A nanobody against a histidine phosphatase family protein

Target, from Gammaproteobacteria: MKPIHLTLICHARTEAQRVGRFALDDDPLRDPPSSLIELSTTTRCLTAPELRARQTAESLNATLDQGLRDCDLGSWKGQPLKQLDERELHAWLTDPQATPHGGESIAALCQRVAHWMDSALSEGDWIAVTHPFVIRAAMLHALGAPIESFHRIDVPPLARVRLSHYGQWRLQLG

Starting nanobody: DVQLVESGGGLVQPGGSLRLSCAASESIPPDALLAWYRQGPGEQRELVAVIAKYDSTLYADSVKGRFTISRDNAKNMVYLLMSNLRPEDTAVYYCNRYKGSPWGQGTQVTVSS

Structure prediction before any mutation:
């Protein structure tokens, strides 16, 4: 049995991030993407469907994978962080089952990403371009971390997270 | 209503660190969201960080990994630890309840060599 090696890459910087609003599916990258460094010709590449992920992955000839799609933030899409309803924001920050925006709860996102990690990949080397929330969920699953840790993981643009699976997931630094 | 007063600003070189403090006049309701905002020259006030009950937090992307919001309930204090400061962090920083009013005087942070 050979291991799975999965490198998750956060999409590059967007204007939404600069101005402090939630993303829209068709938000483009702020700057033209530069080439990502490929690891080898045997590495298989995936991308989330949203434009910002596809543009980040442009040089990788990546295949679309719907399991990598961003958290569905419902009515919060495009909204400035500073303009959310206070009770809605409180619920979202303190209850992982809450769906104040009508989309995916943090718990639902974590379940979707865990399922994807455990079922979508064959042995070998993978690169997947995706979103901060998906990467947070993936790290929680790999480490068996409590869901409350979701809000304590910061994922900057182009961050790389290396994971491996041989019987169980492991997080690899560096 | 609880009054919140900011302090701890100053002049700092790029790469430096600074801790801002926010003193509450009385106990803050346990379910209140507390926040730091900032307003740079000619810019709109922007949200920097929010802290909820049980220390759950939200950060603006521009400060993630560099700034940490915290609170000390025994002292009725909220803090913003800023590290690896950049010239674009130059602003007046305000502490308030999330979407609260009125605004205090703020505390000036200037990052320049």
């Amino acid at each position: 049995m050979k291991p799975i090696h999965l490198t998750l890459i956060c999409h590059a910087r967007t204007e939404a991030q600069r101005v402090g609003r939630f993303a829209l599916d068709d938000d483009p990258l702020r700057d033209p993407p530069s080439s990502l460094i490929e690891l080898s010709t045997t590495t298989r590449c995936l991308t989330a469907p949203e434009l910002r992920a596809r543009q980040t992955a442009e040089s990788l000839n990546a295949t679309l994978d719907q399991g990598l799609r961003d958290c569905d933030l419902g009515s919060w899409k495009g909204q400035p962080l500073k303009q959310l309803d206070e009770r809605e924001l409180h619920a979202w920050l303190t209850d992982p089952q809450a769906t104040p925006h009508g989309g995916e709860s943090i718990a639902a996102l974590c379940q979707r990403v865990a399922h994807w990690m455990d079922s979508a990949l064959s042995e070998g080397d993978w690169i997947a371009v995706t979103h901060p929330f998906v990467i947070r969920a993936a790290m929680l699953h790999a480490l068996g971390a409590p869901i409350e840790s979701f809000h304590r993981i910061d994922v900057p643009p182009l961050a790389r997270v290396r994971l491996s699976h041989y019987g169980q997931w492991r997080l690899q630094l560096g | 209503d609880v009054q919140l007063v900011e302090s701890g600003g100053g002049l700092v070189q790029p790469g430096g660190s600074l801790r801002l403090s926010c003193a509450a006049s009385e106990s803050i309701p346990p379910d209140a969201l507390l926040a730091w905002y900032r307003q740079g020259p000619g810019e709109q006030r922007e949200l920097v960080a929010v802290i909820a009950k049980y220390d759950s937090t939200l950060y603006a992307d521009s400060v993630k990994g560099r700034f940490t919001i915290s609170r000390d309930n025994a002292k009725n204090m909220v803090y913003l630890l800023m590290s690896n400061l950049r010239p674009e962090d130059t602003a007046v920083y305000y502490c308030n309840r999330y979407k609260g009013s009125p605004w205090g005087q703020g505390t000036q942070v200037t990052v320049s060599s």

The site comprises target loop residues L81 to D85, the helical stretch E86 to T94, and outlying Q17, R136, H151 and D154. Every structure and effect on binding here is computed, not measured. Numbering is sequential along each chain, without an antibody scheme. All swaps are in the binder and are made on the working design, the best so far.

1. Problem: In CDR1, L33 rests against target E86, L89 and H90; in CDR2, V50 meets target L89. Before we order L33F+V50L, is it predicted to hurt binding? Solution: Yes, badly. No reliable complex emerges. Both side chains grow and may crowd the helix.

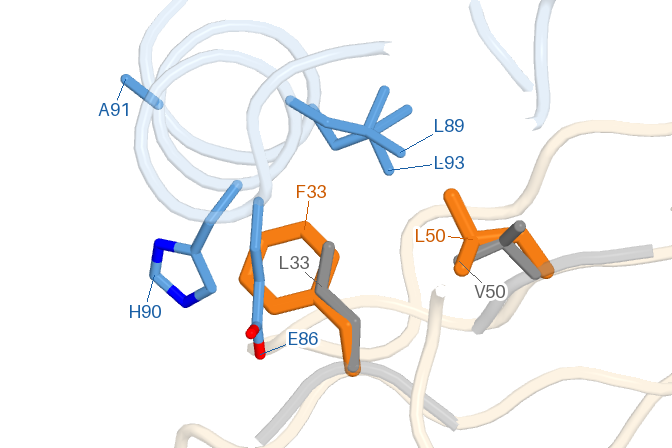
L33F+V50L overlaid on the earlier pose near target E86, L89 and H90, with old side chains gray, new ones orange and target residues blue. Dashes in these pictures mark polar contacts in a single prediction; a bond that most other predictions lack is treated as absent in the text.

2. Problem: In CDR3, Y98 hydrogen-bonds to the target backbone at L81 and L84, and K99 at Q83 and L84. Does Y98F+K99G favour binding or disfavour it? Solution: The prediction strongly disfavours it, leaving the pose uncertain. Removing the hydroxyl and the lysine side chain probably releases the target loop.

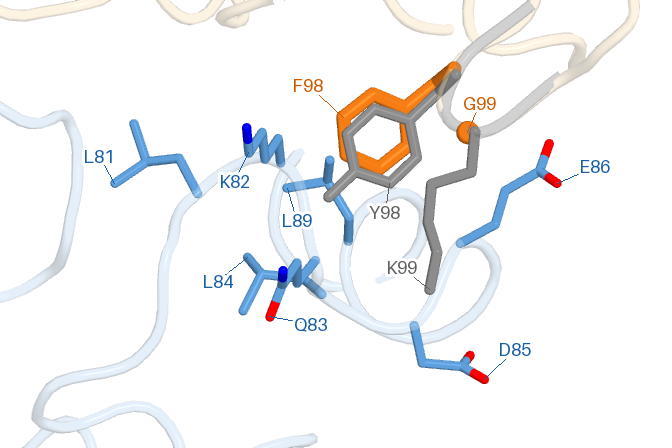
Y98F+K99G overlaid on the earlier pose beside target L81 to E86.

3. Problem: In CDR2, D55 has no lasting target contact, while S56 touches target L93 and hydrogen-bonds to its backbone. Does D55N+S56A bind more tightly? Solution: Yes, much more tightly by prediction, and it becomes the working design. N55 remains free, A56 keeps only the packing, and binder R97 gains a salt bridge to target E86. Alanine may suit the nonpolar leucine, or shedding a negative charge may help.

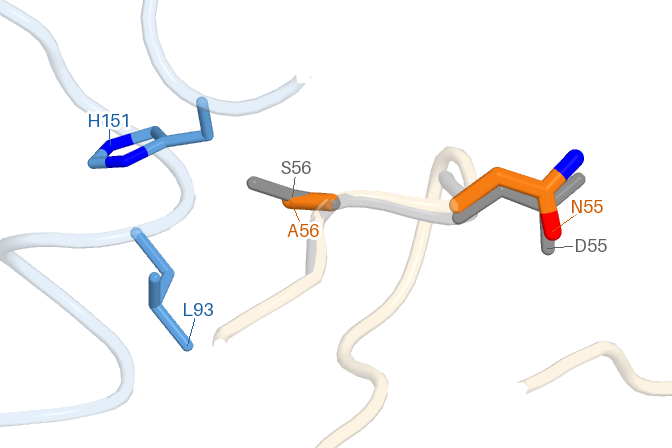
D55N+S56A near target L93 and H151.

4. Problem: D31 in CDR1 and K53 in CDR2 both lie against target H90, with D31 also making a backbone hydrogen bond to it. Is D31Q+K53Q expected to hurt binding? Solution: Yes, severely. Q53 stays against the histidine, but Q31 only grazes it. The lost hydrogen bond or either lost charge could be responsible.

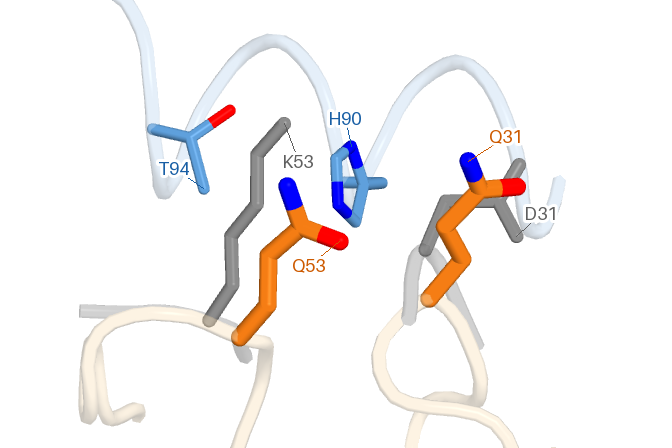
D31Q+K53Q near target H90 and T94.

5. Problem: In CDR2, Y54 makes no consistent contact, and T57 brushes target L93 and H151. Does Y54G+T57A favour or disfavour binding? Solution: The prediction favours it, so both swaps join the working design. Local contacts are unchanged, but binder L33 gains a backbone hydrogen bond to target E86, and V50 settles against target L89 again. A trimmer loop may let the binder seat better.

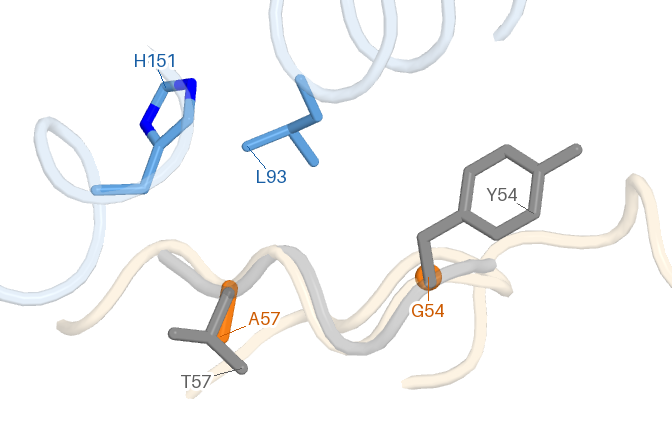
Y54G+T57A near target L93 and H151.

6. Problem: A57 skims target L93 and H151, and R97 in CDR3 forms the salt bridge with target E86. Does A57Q+R97D bind more tightly? Solution: No, predicted binding is far weaker, with no dependable pose. Aspartate probably repels the glutamate that arginine attracted, though the longer Q57 may contribute.

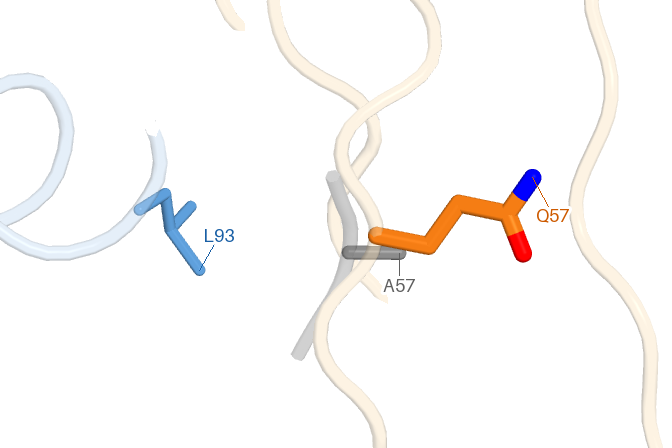
A57Q beside target L93.

7. Problem: A32 in CDR1 lightly touches target E86, and L58 in CDR2 leans on target L81. Would A32T+L58M hurt binding? Solution: No, it is predicted to be essentially neutral, and the working design stays. M58 reaches target L81 and L89, while T32 has no lasting contact and binder L33 loses its hydrogen bond. Flexible, nonpolar methionine seems acceptable among leucines; gains and losses may cancel.

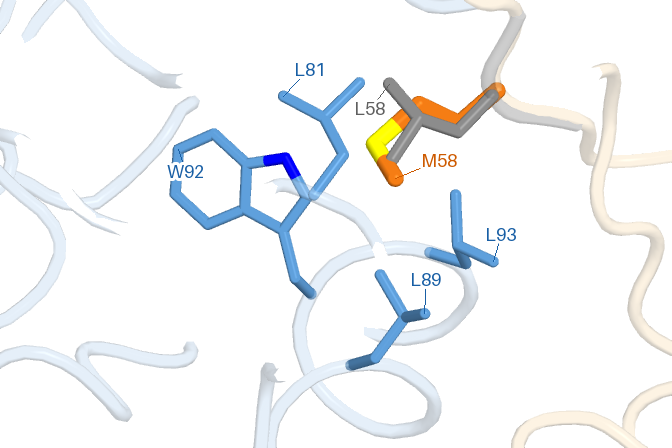
L58M among target L81, L89, W92 and L93.

8. Problem: L33 contacts target E86, L89 and H90, and L58 contacts target L81. Does L33H+L58I favour or disfavour binding? Solution: The prediction heavily disfavours it, and the binder finds no clear placement. A polar ring may fit poorly against target L89, or isoleucine's branch near the backbone may spoil the packing.

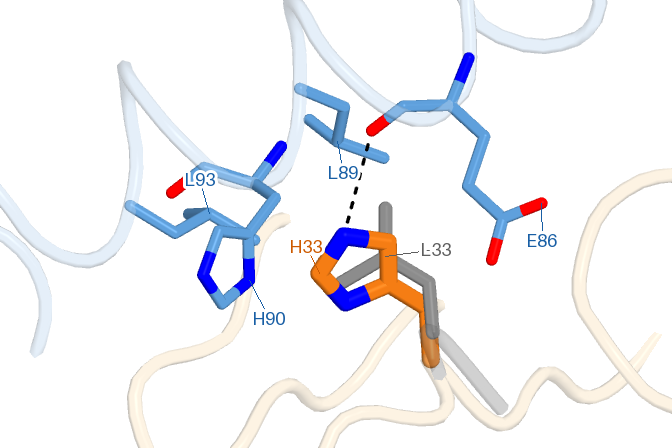
L33H facing target E86, L89, H90 and L93.

9. Problem: A57 sits at the fringe of target L93 and H151, and L58 rests on target L81. Does A57N+L58E bind more tightly? Solution: No, it is expected to bind much more weakly, and its pose is unreliable. A charge on a leucine-rich surface is probably costly, although N57 cannot be cleared.

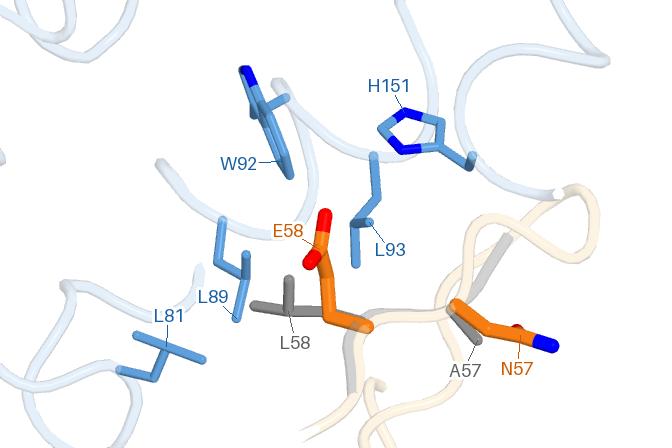
A57N+L58E overlaid on the earlier pose near target L81, L89, W92 and L93.

10. Problem: L33 and Y98 both touch target E86 and L89, and Y98 also holds the target loop. Is L33N+Y98L predicted to hurt binding? Solution: Yes, greatly, with no convincing complex. Asparagine offers less nonpolar surface and leucine lacks tyrosine's hydroxyl, so the centre of the interface probably loosens.

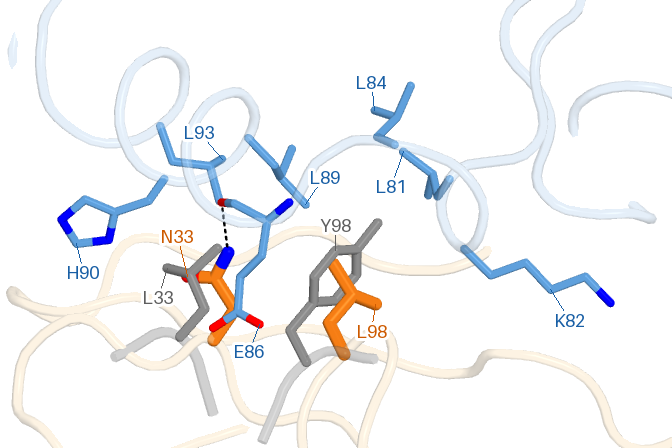
L33N+Y98L near target L81, L84, E86 and L89.

11. Problem: L33 lies on the target helix, and A52 in CDR2 grazes target H90 and T94. Does L33R+A52R favour or disfavour binding? Solution: The prediction disfavours it sharply, and no pose is trustworthy. Despite nearby target E86, long charged side chains probably fit badly against this largely nonpolar face.

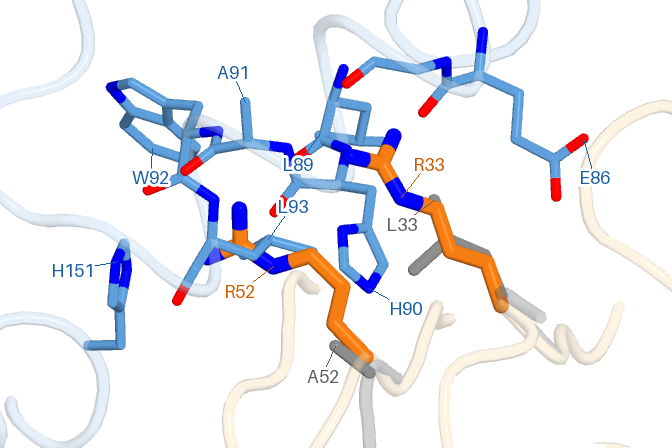
L33R+A52R overlaid on the earlier pose near target E86, L89, H90 and L93.

12. Problem: A56 rests on target L93, and A57 brushes target L93 and H151. Does A56P+A57S bind more tightly? Solution: No, modelled binding is essentially unchanged, and neither swap is kept. P56 and S57 make the same contacts as the alanines, suggesting this edge accepts other compact residues.

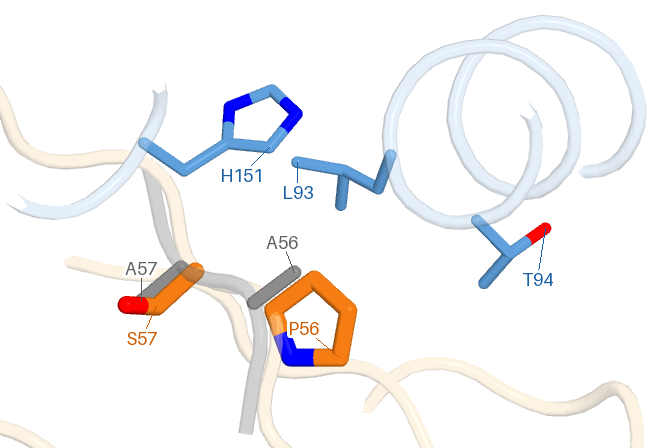
A56P+A57S near target L93, T94 and H151.

13. Problem: D31 now only skims target H90, while K99 hydrogen-bonds to the backbone of target L84. Would D31E+K99L hurt binding? Solution: Yes, predicted binding suffers greatly. E31 still skims the histidine, and L99 merely brushes target K82 and L84. Leucine's side chain cannot hydrogen-bond, a plausible cause, though E31 may share the blame.

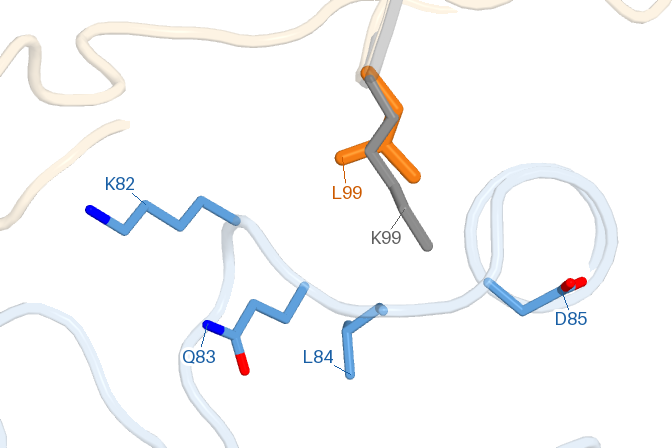
K99L beside target K82 to D85.

14. Problem: D31 lightly touches target H90, and L33 nestles against target E86, L89 and H90. Does D31N+L33Y favour or disfavour binding? Solution: The prediction strongly disfavours it and leaves the placement unresolved. Tyrosine may be too bulky here, as phenylalanine may have been, but the lost aspartate could also matter.

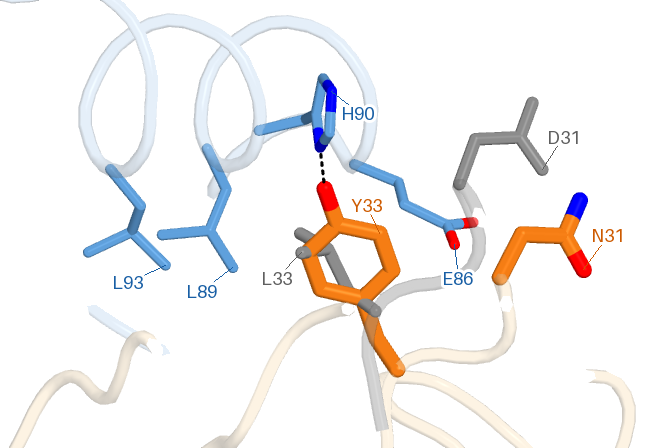
D31N+L33Y near target E86, L89 and H90.

15. Problem: Y98 hydrogen-bonds to the target backbone at L81 and L84, and K99 at L84. Does Y98L+K99S bind more tightly? Solution: No, computed binding is far weaker. L98 just grazes target E86 and L89, and S99 target E86. Binder R45 lets go of target K82 and V50 of target L89, while L58 gains target W92 and L93 and D61 hydrogen-bonds to target Q17. The binder seems to shift once its hold on the loop goes.

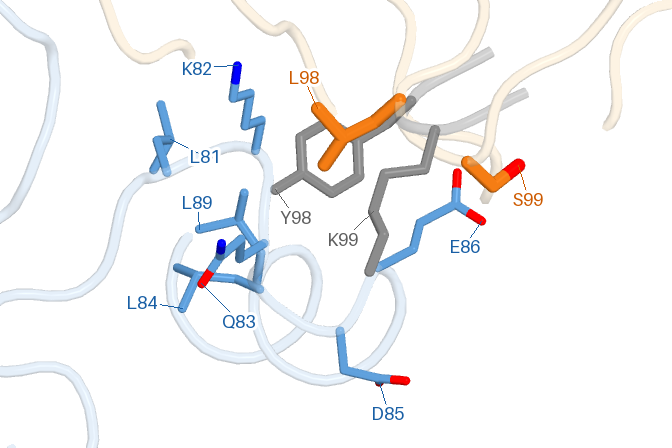
Y98L+K99S near target L81 to E86 and L89.

16. Problem: D31 brushes target H90, and V50 sits against target L89. Before we order D31Y+V50M, is it predicted to hurt binding? Solution: Yes, badly. Y31 hydrogen-bonds to target R87, and M50 spans target L81 and L89. Binder P30 and A52 gain target H90, and L58 gains target W92, but framework R45 and L47 lose target K82. The larger side chains may tilt the binder off the loop.

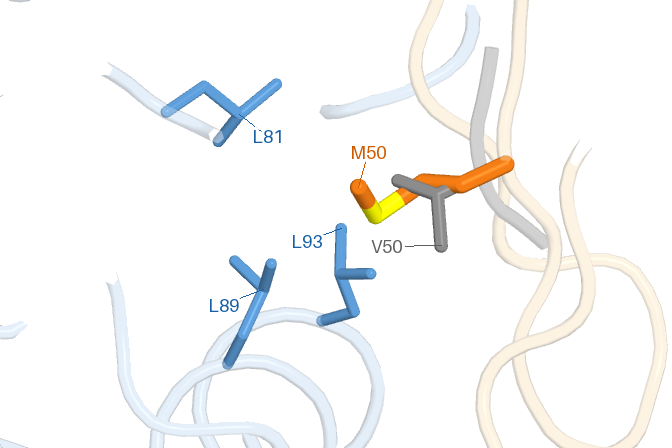
V50M near target L81, L89 and L93.

The best design overall is design 5, carrying Y54G+D55N+S56A+T57A. It is predicted to bind far better than the starting nanobody, with a confidently modelled interface.

Final sequence: DVQLVESGGGLVQPGGSLRLSCAASESIPPDALLAWYRQGPGEQRELVAVIAKGNAALYADSVKGRFTISRDNAKNMVYLLMSNLRPEDTAVYYCNRYKGSPWGQGTQVTVSS

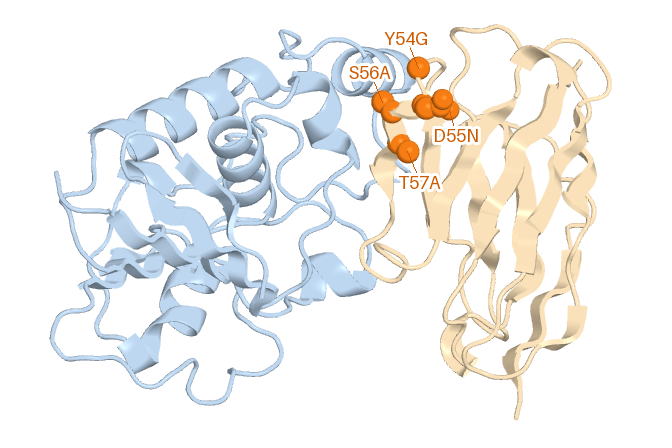
The final complex, with the target pale blue, the binder pale orange and side chains changed from the start as orange spheres.

What does this target want? Swaps always came in pairs, so preferences at single positions are inferences. The predictions favour a CDR3 with Y98 and K99 hydrogen-bonding to the target loop's backbone and positively charged R97 facing target E86. Against target L81 and L89, they favour modest nonpolar side chains: L33, V50, and leucine or methionine at 58. Near target L93 they favour a compact CDR2, with alanine or proline at 56 and alanine or serine at 57. Framework R45 and L47 support the loop contact, while D61 meets target Q17, and K64 and G65 meet target D154.

The predictions argue against rings or polar side chains at binder position 33, extra bulk at 50, charge at 58, an acid at 97, and replacing Y98 or K99. Every design replacing D31 also fared much worse, which its light contact does not explain.